The target was an acyl carrier protein from Sneathiella.

Target sequence: MDNKTSVLNAIQLLSNILECDPQSLSAEDTIETVAQWDSLNHMRLVLHLEEHLNTRLETEDAMTLFTIPAIAALLKKHSA

Starting antibody Fv, with heavy (HC) and light (LC) chains each numbered sequentially: VH: EVQLVESGGGLVQPGGSLRLSCAASGFTFSRYSISWVRQAPGKGLEWVSVIFGFIYINYADSVKGRFTISRHNSKNTLYLQMNSLRAEDTAVYYCARRQKGSDVWGQGTTVTVSS VL: DIVMTQSPSFLSASVGDRVTITCRASQGDYSPVAWYQQKPGKAPKLLIYATSKLASGVPSRFSGSGSGTEFTLTISSLQPEDFATYYCQQFSEVLKYTFGQGTKLEIK

All structures and binding effects described here were predicted by computation, and none was measured.

## Variant 1: HC F52G

In the starting design, which served as the first template, HC F52 of CDR-H2 packed against target I31, D38, S39, H42 and F66. Substituting glycine left the variant far behind in the prediction, with no reliable binding pose. The ring had bridged target loops and a helix, so its removal probably emptied a central part of the interface.

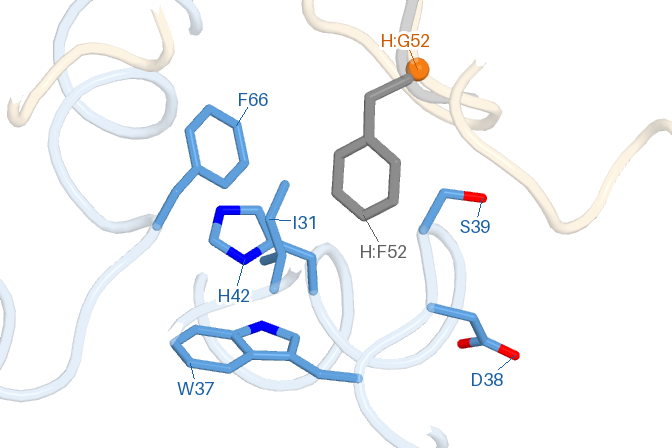
HC F52G laid onto the template's pose near target I31, D38, S39, H42 and F66, with the old side chain gray, the new one orange and target residues blue. The close-ups each come from a single predicted structure, whose polar contacts are dashed; only those that persist from model to model count as bonds in the text.

## Variant 2: HC K100A

HC K100 in CDR-H3 lay against target T33 and A35 and shared a backbone hydrogen bond with E32. The alanine variant came out ahead in the prediction and became the template. It kept the hydrogen bond and the A35 contact, although the T33 contact and some LC packing on target T64 and A70 disappeared. A small side chain may fit more easily beside this loop.

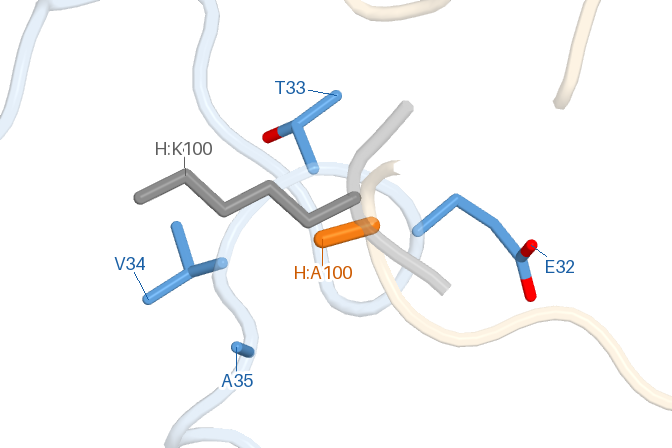
HC K100A beside target E32, T33, V34 and A35.

## Variant 3: HC R31L

HC R31 in CDR-H1 packed on target D38, formed a salt bridge with it and hydrogen-bonded to S39. With leucine, the prediction was level with the template, which was retained. The D38 packing and the backbone-to-backbone bond with S39 survived, suggesting that the exchangeable charge mattered less than these contacts.

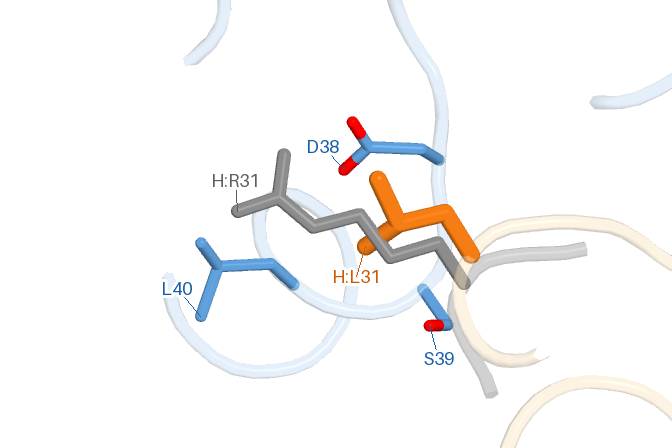
HC R31L with target D38, S39 and L40.

## Variant 4: LC F91A

LC F91 in CDR-L3 rested on target T30, I31, E32 and F66. Trimming it to alanine put the variant behind in the prediction. The new residue made no lasting target contact, and HC R98 stopped packing on target E32. A methyl group was probably too short to cover this patch.

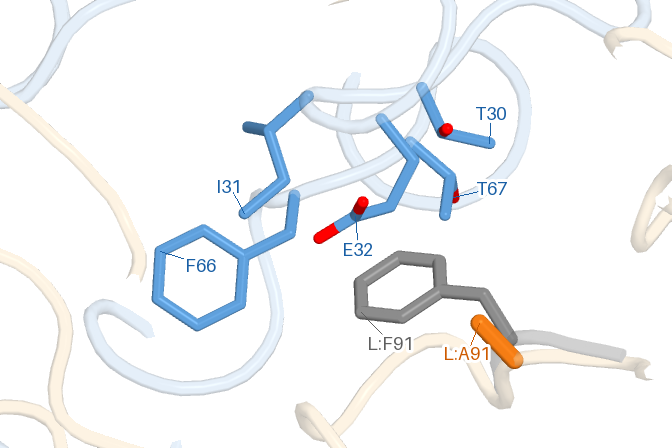
LC F91A facing target T30, I31, E32 and F66.

## Variant 5: HC S30W and LC S31T

HC S30 in CDR-H1 hydrogen-bonded through its backbone to target S39, while LC S31 in CDR-L1 had no steady contact. Together, the substitutions came out ahead in the prediction, and both entered the template. HC W30 kept the backbone bond, and LC T31 likewise lacked a steady partner. The contacts did not explain the gain, and neither substitution could be credited alone.

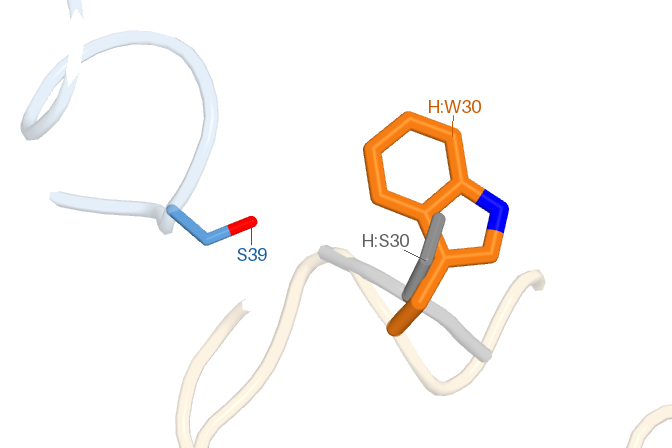
HC S30W next to target S39.

## Variant 6: HC R98H

HC R98 in CDR-H3 packed against target E32 and formed a salt bridge with it. The prediction placed the histidine variant behind the template. Packing on E32 remained, but the salt bridge was gone, and contacts shifted along the neighboring target loop. Shorter and usually uncharged, histidine was probably a poorer partner for the carboxylate.

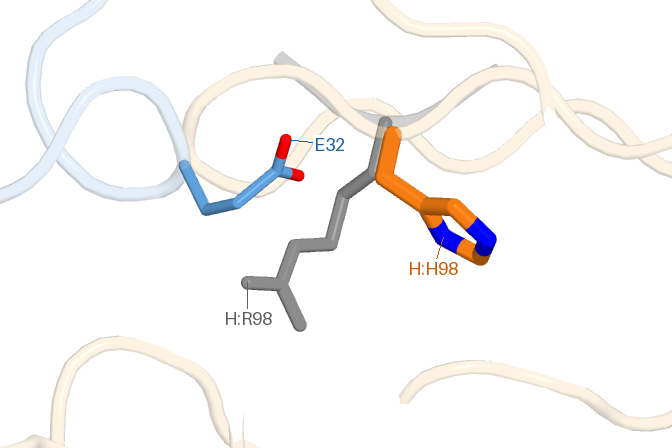
HC R98H opposite target E32.

## Variant 7: LC L95P

LC L95 in CDR-L3 packed on target F66. Proline here came out far behind in the prediction. It still touched F66, but HC S33 lost its hydrogen bond to target E32 and HC Y56 lost contact with target H42. Proline restricts the backbone, and it may have reshaped the loop enough to disturb the adjacent HC.

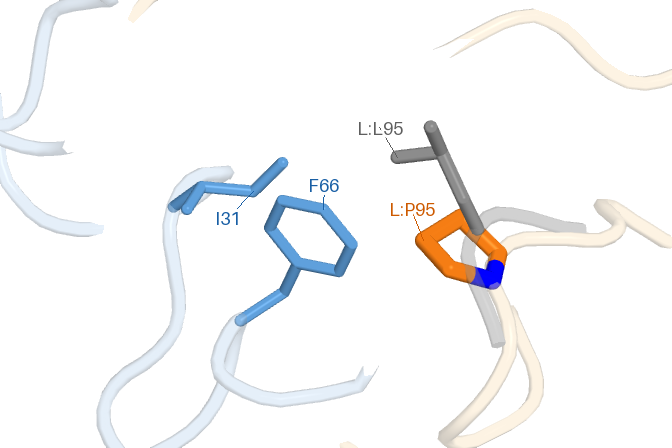
LC L95P near target I31 and F66.

## Variant 8: HC Q99Y/A100Y

Both CDR-H3 residues packed on target A35, with HC Q99 hydrogen-bonding to its backbone and HC A100 to that of target E32. The double substitution fell far behind in the prediction. Yet both bonds persisted, and HC Y100 added contacts with target T33 and V34. Two large rings may have crowded the loop, though their separate effects were unresolved.

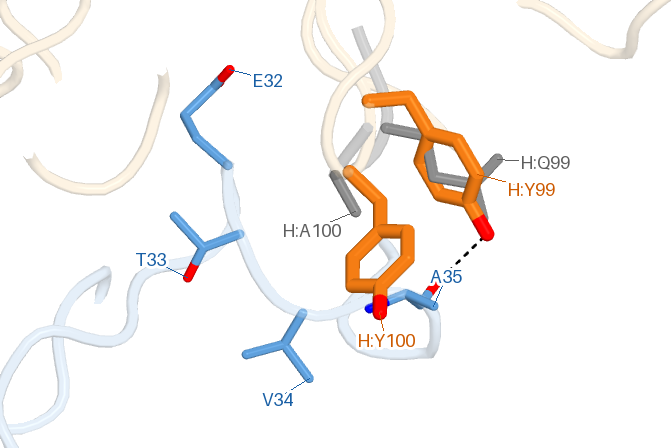
HC Q99Y/A100Y along target E32, T33, V34 and A35.

## Variant 9: HC W30Q and LC P32N

HC W30 made a backbone hydrogen bond to target S39, and LC P32 in CDR-L1 packed on target E28, T30 and T33. In the prediction, this pair came out far behind. HC Q30 preserved its bond, whereas LC N32 traded the packing for a hydrogen bond to the backbone of target E28. Losing proline's packing and rigidity was a plausible cause, but losing tryptophan could also have contributed.

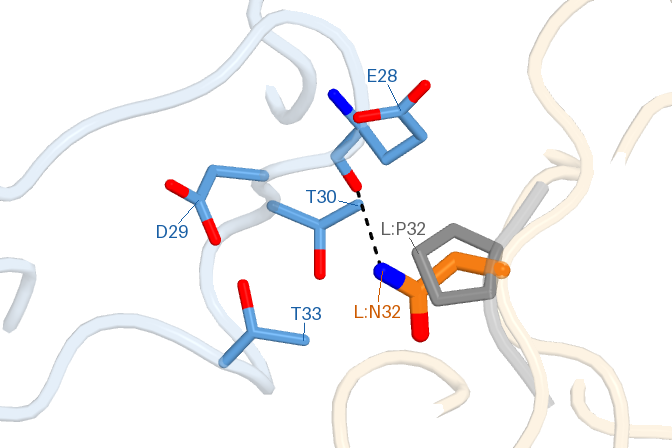
LC P32N beside target E28, T30 and T33.

## Variant 10: HC F52N

This substitution put asparagine in place of the HC ring that contacted target I31, D38, S39, H42 and F66. The variant ended far behind in the prediction and, as with glycine, had no dependable pose. A small polar amide apparently could not replace the broad nonpolar surface.

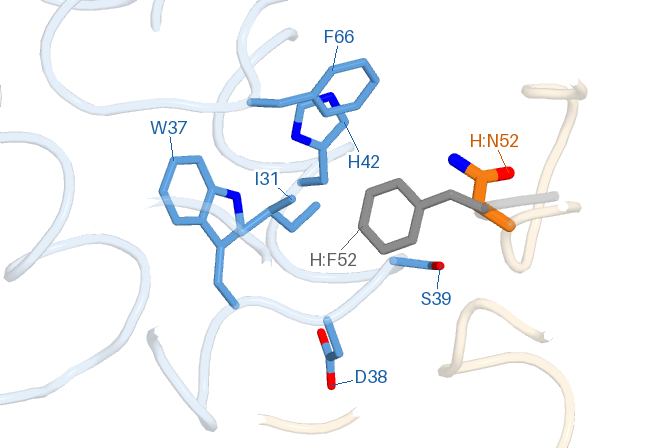
HC F52N amid target I31, D38, S39, H42 and F66.

## Variant 11: HC Y56L

HC Y56 in CDR-H2 spanned target H42, M63 and F66. Leucine left the variant far behind the template in the prediction. Only the F66 contact remained, so hydrophobicity alone seemed insufficient without tyrosine's reach and flat ring.

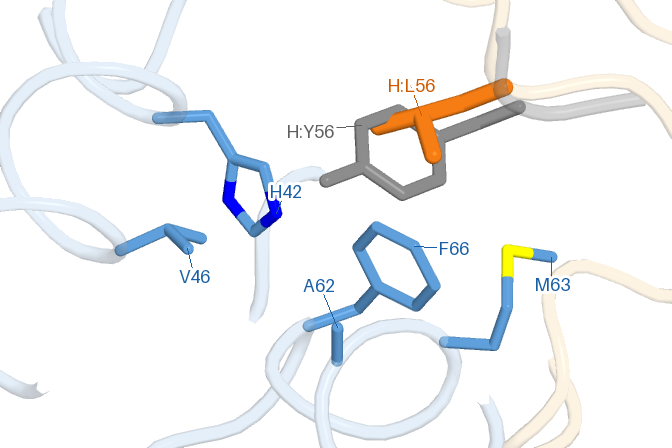
HC Y56L facing target H42, M63 and F66.

## Variant 12: HC R31P and LC L95R

HC R31 had a salt bridge to target D38, a backbone bond to S39 and packing on L40, while LC L95 lay on target F66. The combination came out far behind in the prediction.

HC P31 bonded to target S39 but lost D38 and L40. LC R95 kept target F66 and bonded to the backbone of M63. As with LC L95P, the contacts from HC S33 to target E32 and from HC Y56 to target H42 vanished. This suggested that LC L95 supported the HC's fit, although HC P31 may have shared the blame.

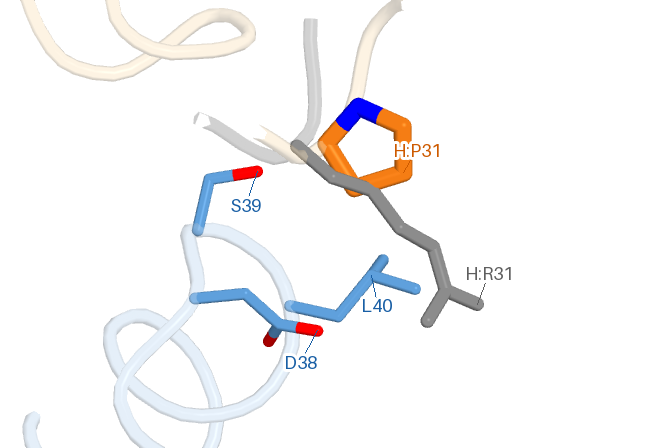
HC R31P with target D38, S39 and L40.

## Variant 13: HC F52D/F54L

HC F52 occupied its site between target I31, D38, S39, H42 and F66, while nearby HC F54 only grazed target M43. Replacing both put the variant far behind in the prediction. HC D52 made just a hydrogen bond to target S39, and HC L54 had no stable contact. The earlier single substitutions pointed to position 52 as the likelier cause, perhaps aggravated by a negative charge near target D38.

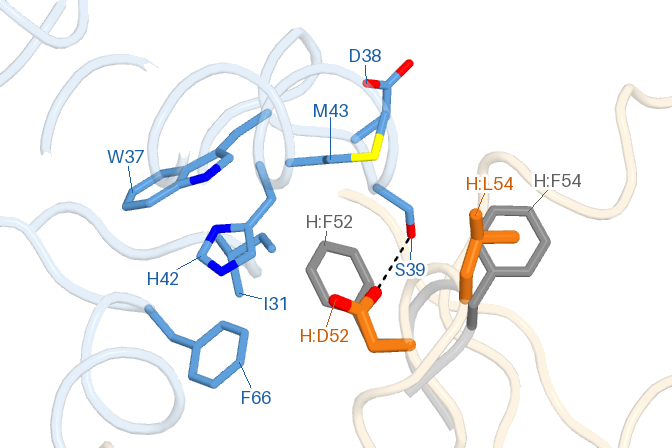
HC F52D/F54L near target I31, D38, S39, H42, M43 and F66.

## Variant 14: HC G53S

HC G53 in CDR-H2 brushed target S39. Serine came out about even in the prediction and was not carried forward. It hydrogen-bonded to S39 and packed on S39 and H42, but HC S33 and A100 lost their bonds to target E32. The gains and losses may have canceled.

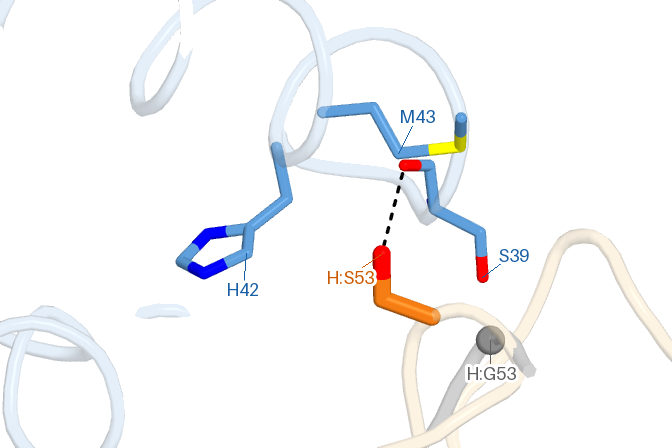
HC G53S beside target S39, H42 and M43.

## Variant 15: LC F91E

Here glutamate replaced the LC phenylalanine covering target T30, I31, E32 and F66. The variant came out behind in the prediction. LC E91 only skimmed target T30, E32 and T33, and HC R98 lost its salt bridge to E32. As with alanine, lost ring packing was the likely cost, possibly compounded by repulsion between the glutamates.

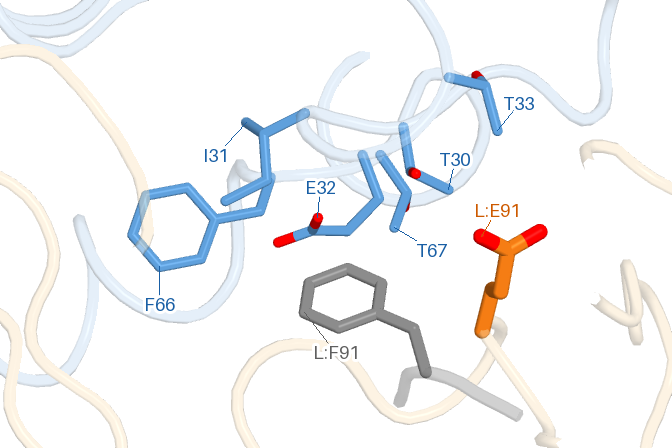
LC F91E opposite target T30, I31, E32, T33 and F66.

## Variant 16: LC E93G

LC E93 in CDR-L3 lightly touched target M63, T64, F66, T67 and A70. Glycine moved the variant ahead in the prediction, making it the template. The light contacts persisted except at A70. HC Y56 gained target A62, while HC R98 lost its packing on target E32 and HC A100 its backbone bond to that residue. Removing an unpaired charge near an acidic protein, or freeing the loop, may have helped, but the contacts offered no clear answer.

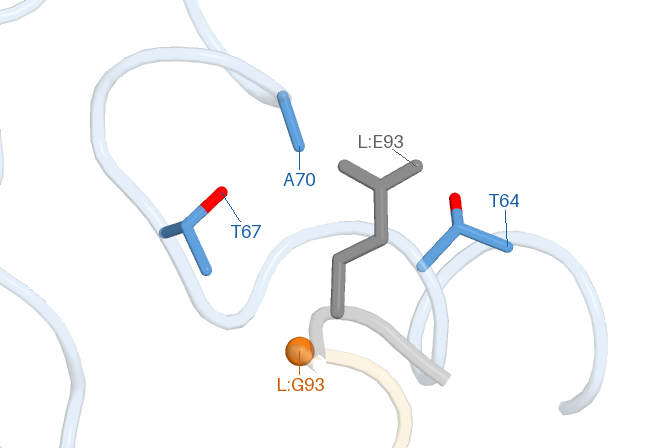
LC E93G near target T64, T67 and A70.

## Variant 17: HC A100L

HC A100 now packed only on target A35. The leucine variant came out far behind in the prediction. It also reached target T33 and V34, but HC F52 lost target H42, HC R31 lost target L40, and HC R98 lost a hydrogen bond to the backbone of target E32. Consistent with the lysine and tyrosine results, bulk here probably pushed more useful contacts out of place.

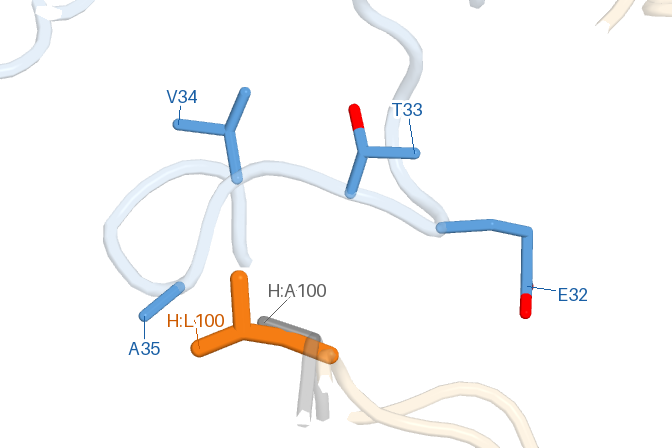
HC A100L against target E32, T33, V34 and A35.

## Variant 18: HC I55Y

HC I55 in CDR-H2 packed on target T59. Tyrosine came out neither ahead nor behind in the prediction, so the template stayed. HC Y55 found no consistent partner, while HC R98 regained packing on target E32. The T59 contact appeared dispensable.

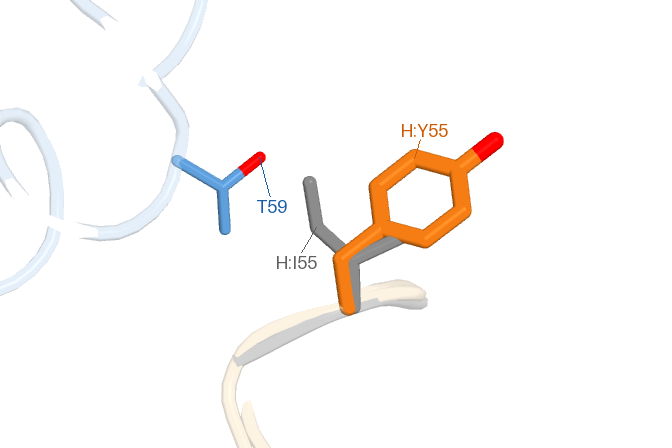
HC I55Y near target T59.

## The final design and what the target favored

The best design carried HC S30W/K100A and LC S31T/E93G. It came out far ahead of the start in the prediction, with a confidently modeled interface.

Final sequence: VH: EVQLVESGGGLVQPGGSLRLSCAASGFTFWRYSISWVRQAPGKGLEWVSVIFGFIYINYADSVKGRFTISRHNSKNTLYLQMNSLRAEDTAVYYCARRQAGSDVWGQGTTVTVSS VL: DIVMTQSPSFLSASVGDRVTITCRASQGDYTPVAWYQQKPGKAPKLLIYATSKLASGVPSRFSGSGSGTEFTLTISSLQPEDFATYYCQQFSGVLKYTFGQGTKLEIK

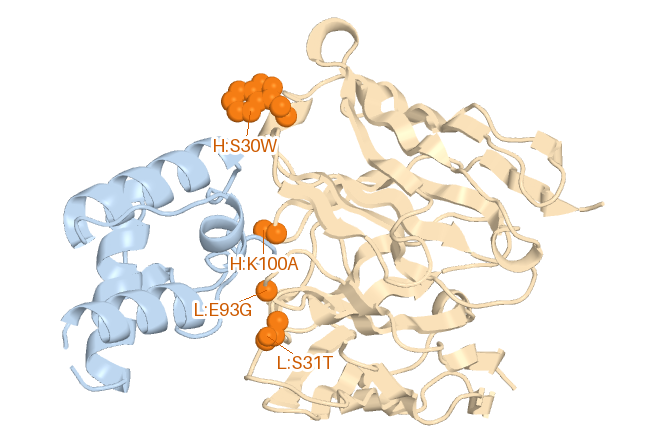
The whole final complex, with the target pale blue, the binder pale orange and side chains that differ from the start as orange spheres.

The predictions favored an aromatic core around target F66: HC F52 reaching I31 and the S39–H42 region, HC Y56 spanning H42 and M63, and LC F91 covering T30 to E32. Leucine at LC 95 completed this cluster. Target E32 was best served by arginine at HC 98, alongside hydrogen bonds from HC S33 and LC Y97.

Small residues were preferred at the core's margins, with alanine at HC 100 and glycine at LC 93. HC W30 and LC T31 were supported only as a pair, and the case for LC P32 also rested on a double substitution. HC 31, 53 and 55 each tolerated an alternative without predicted benefit.

The predictions argued against shrinking the core rings or making them polar, putting acid beside target E32, placing proline at LC 95, and adding bulk at HC 100, where extra contacts came with weaker predicted binding.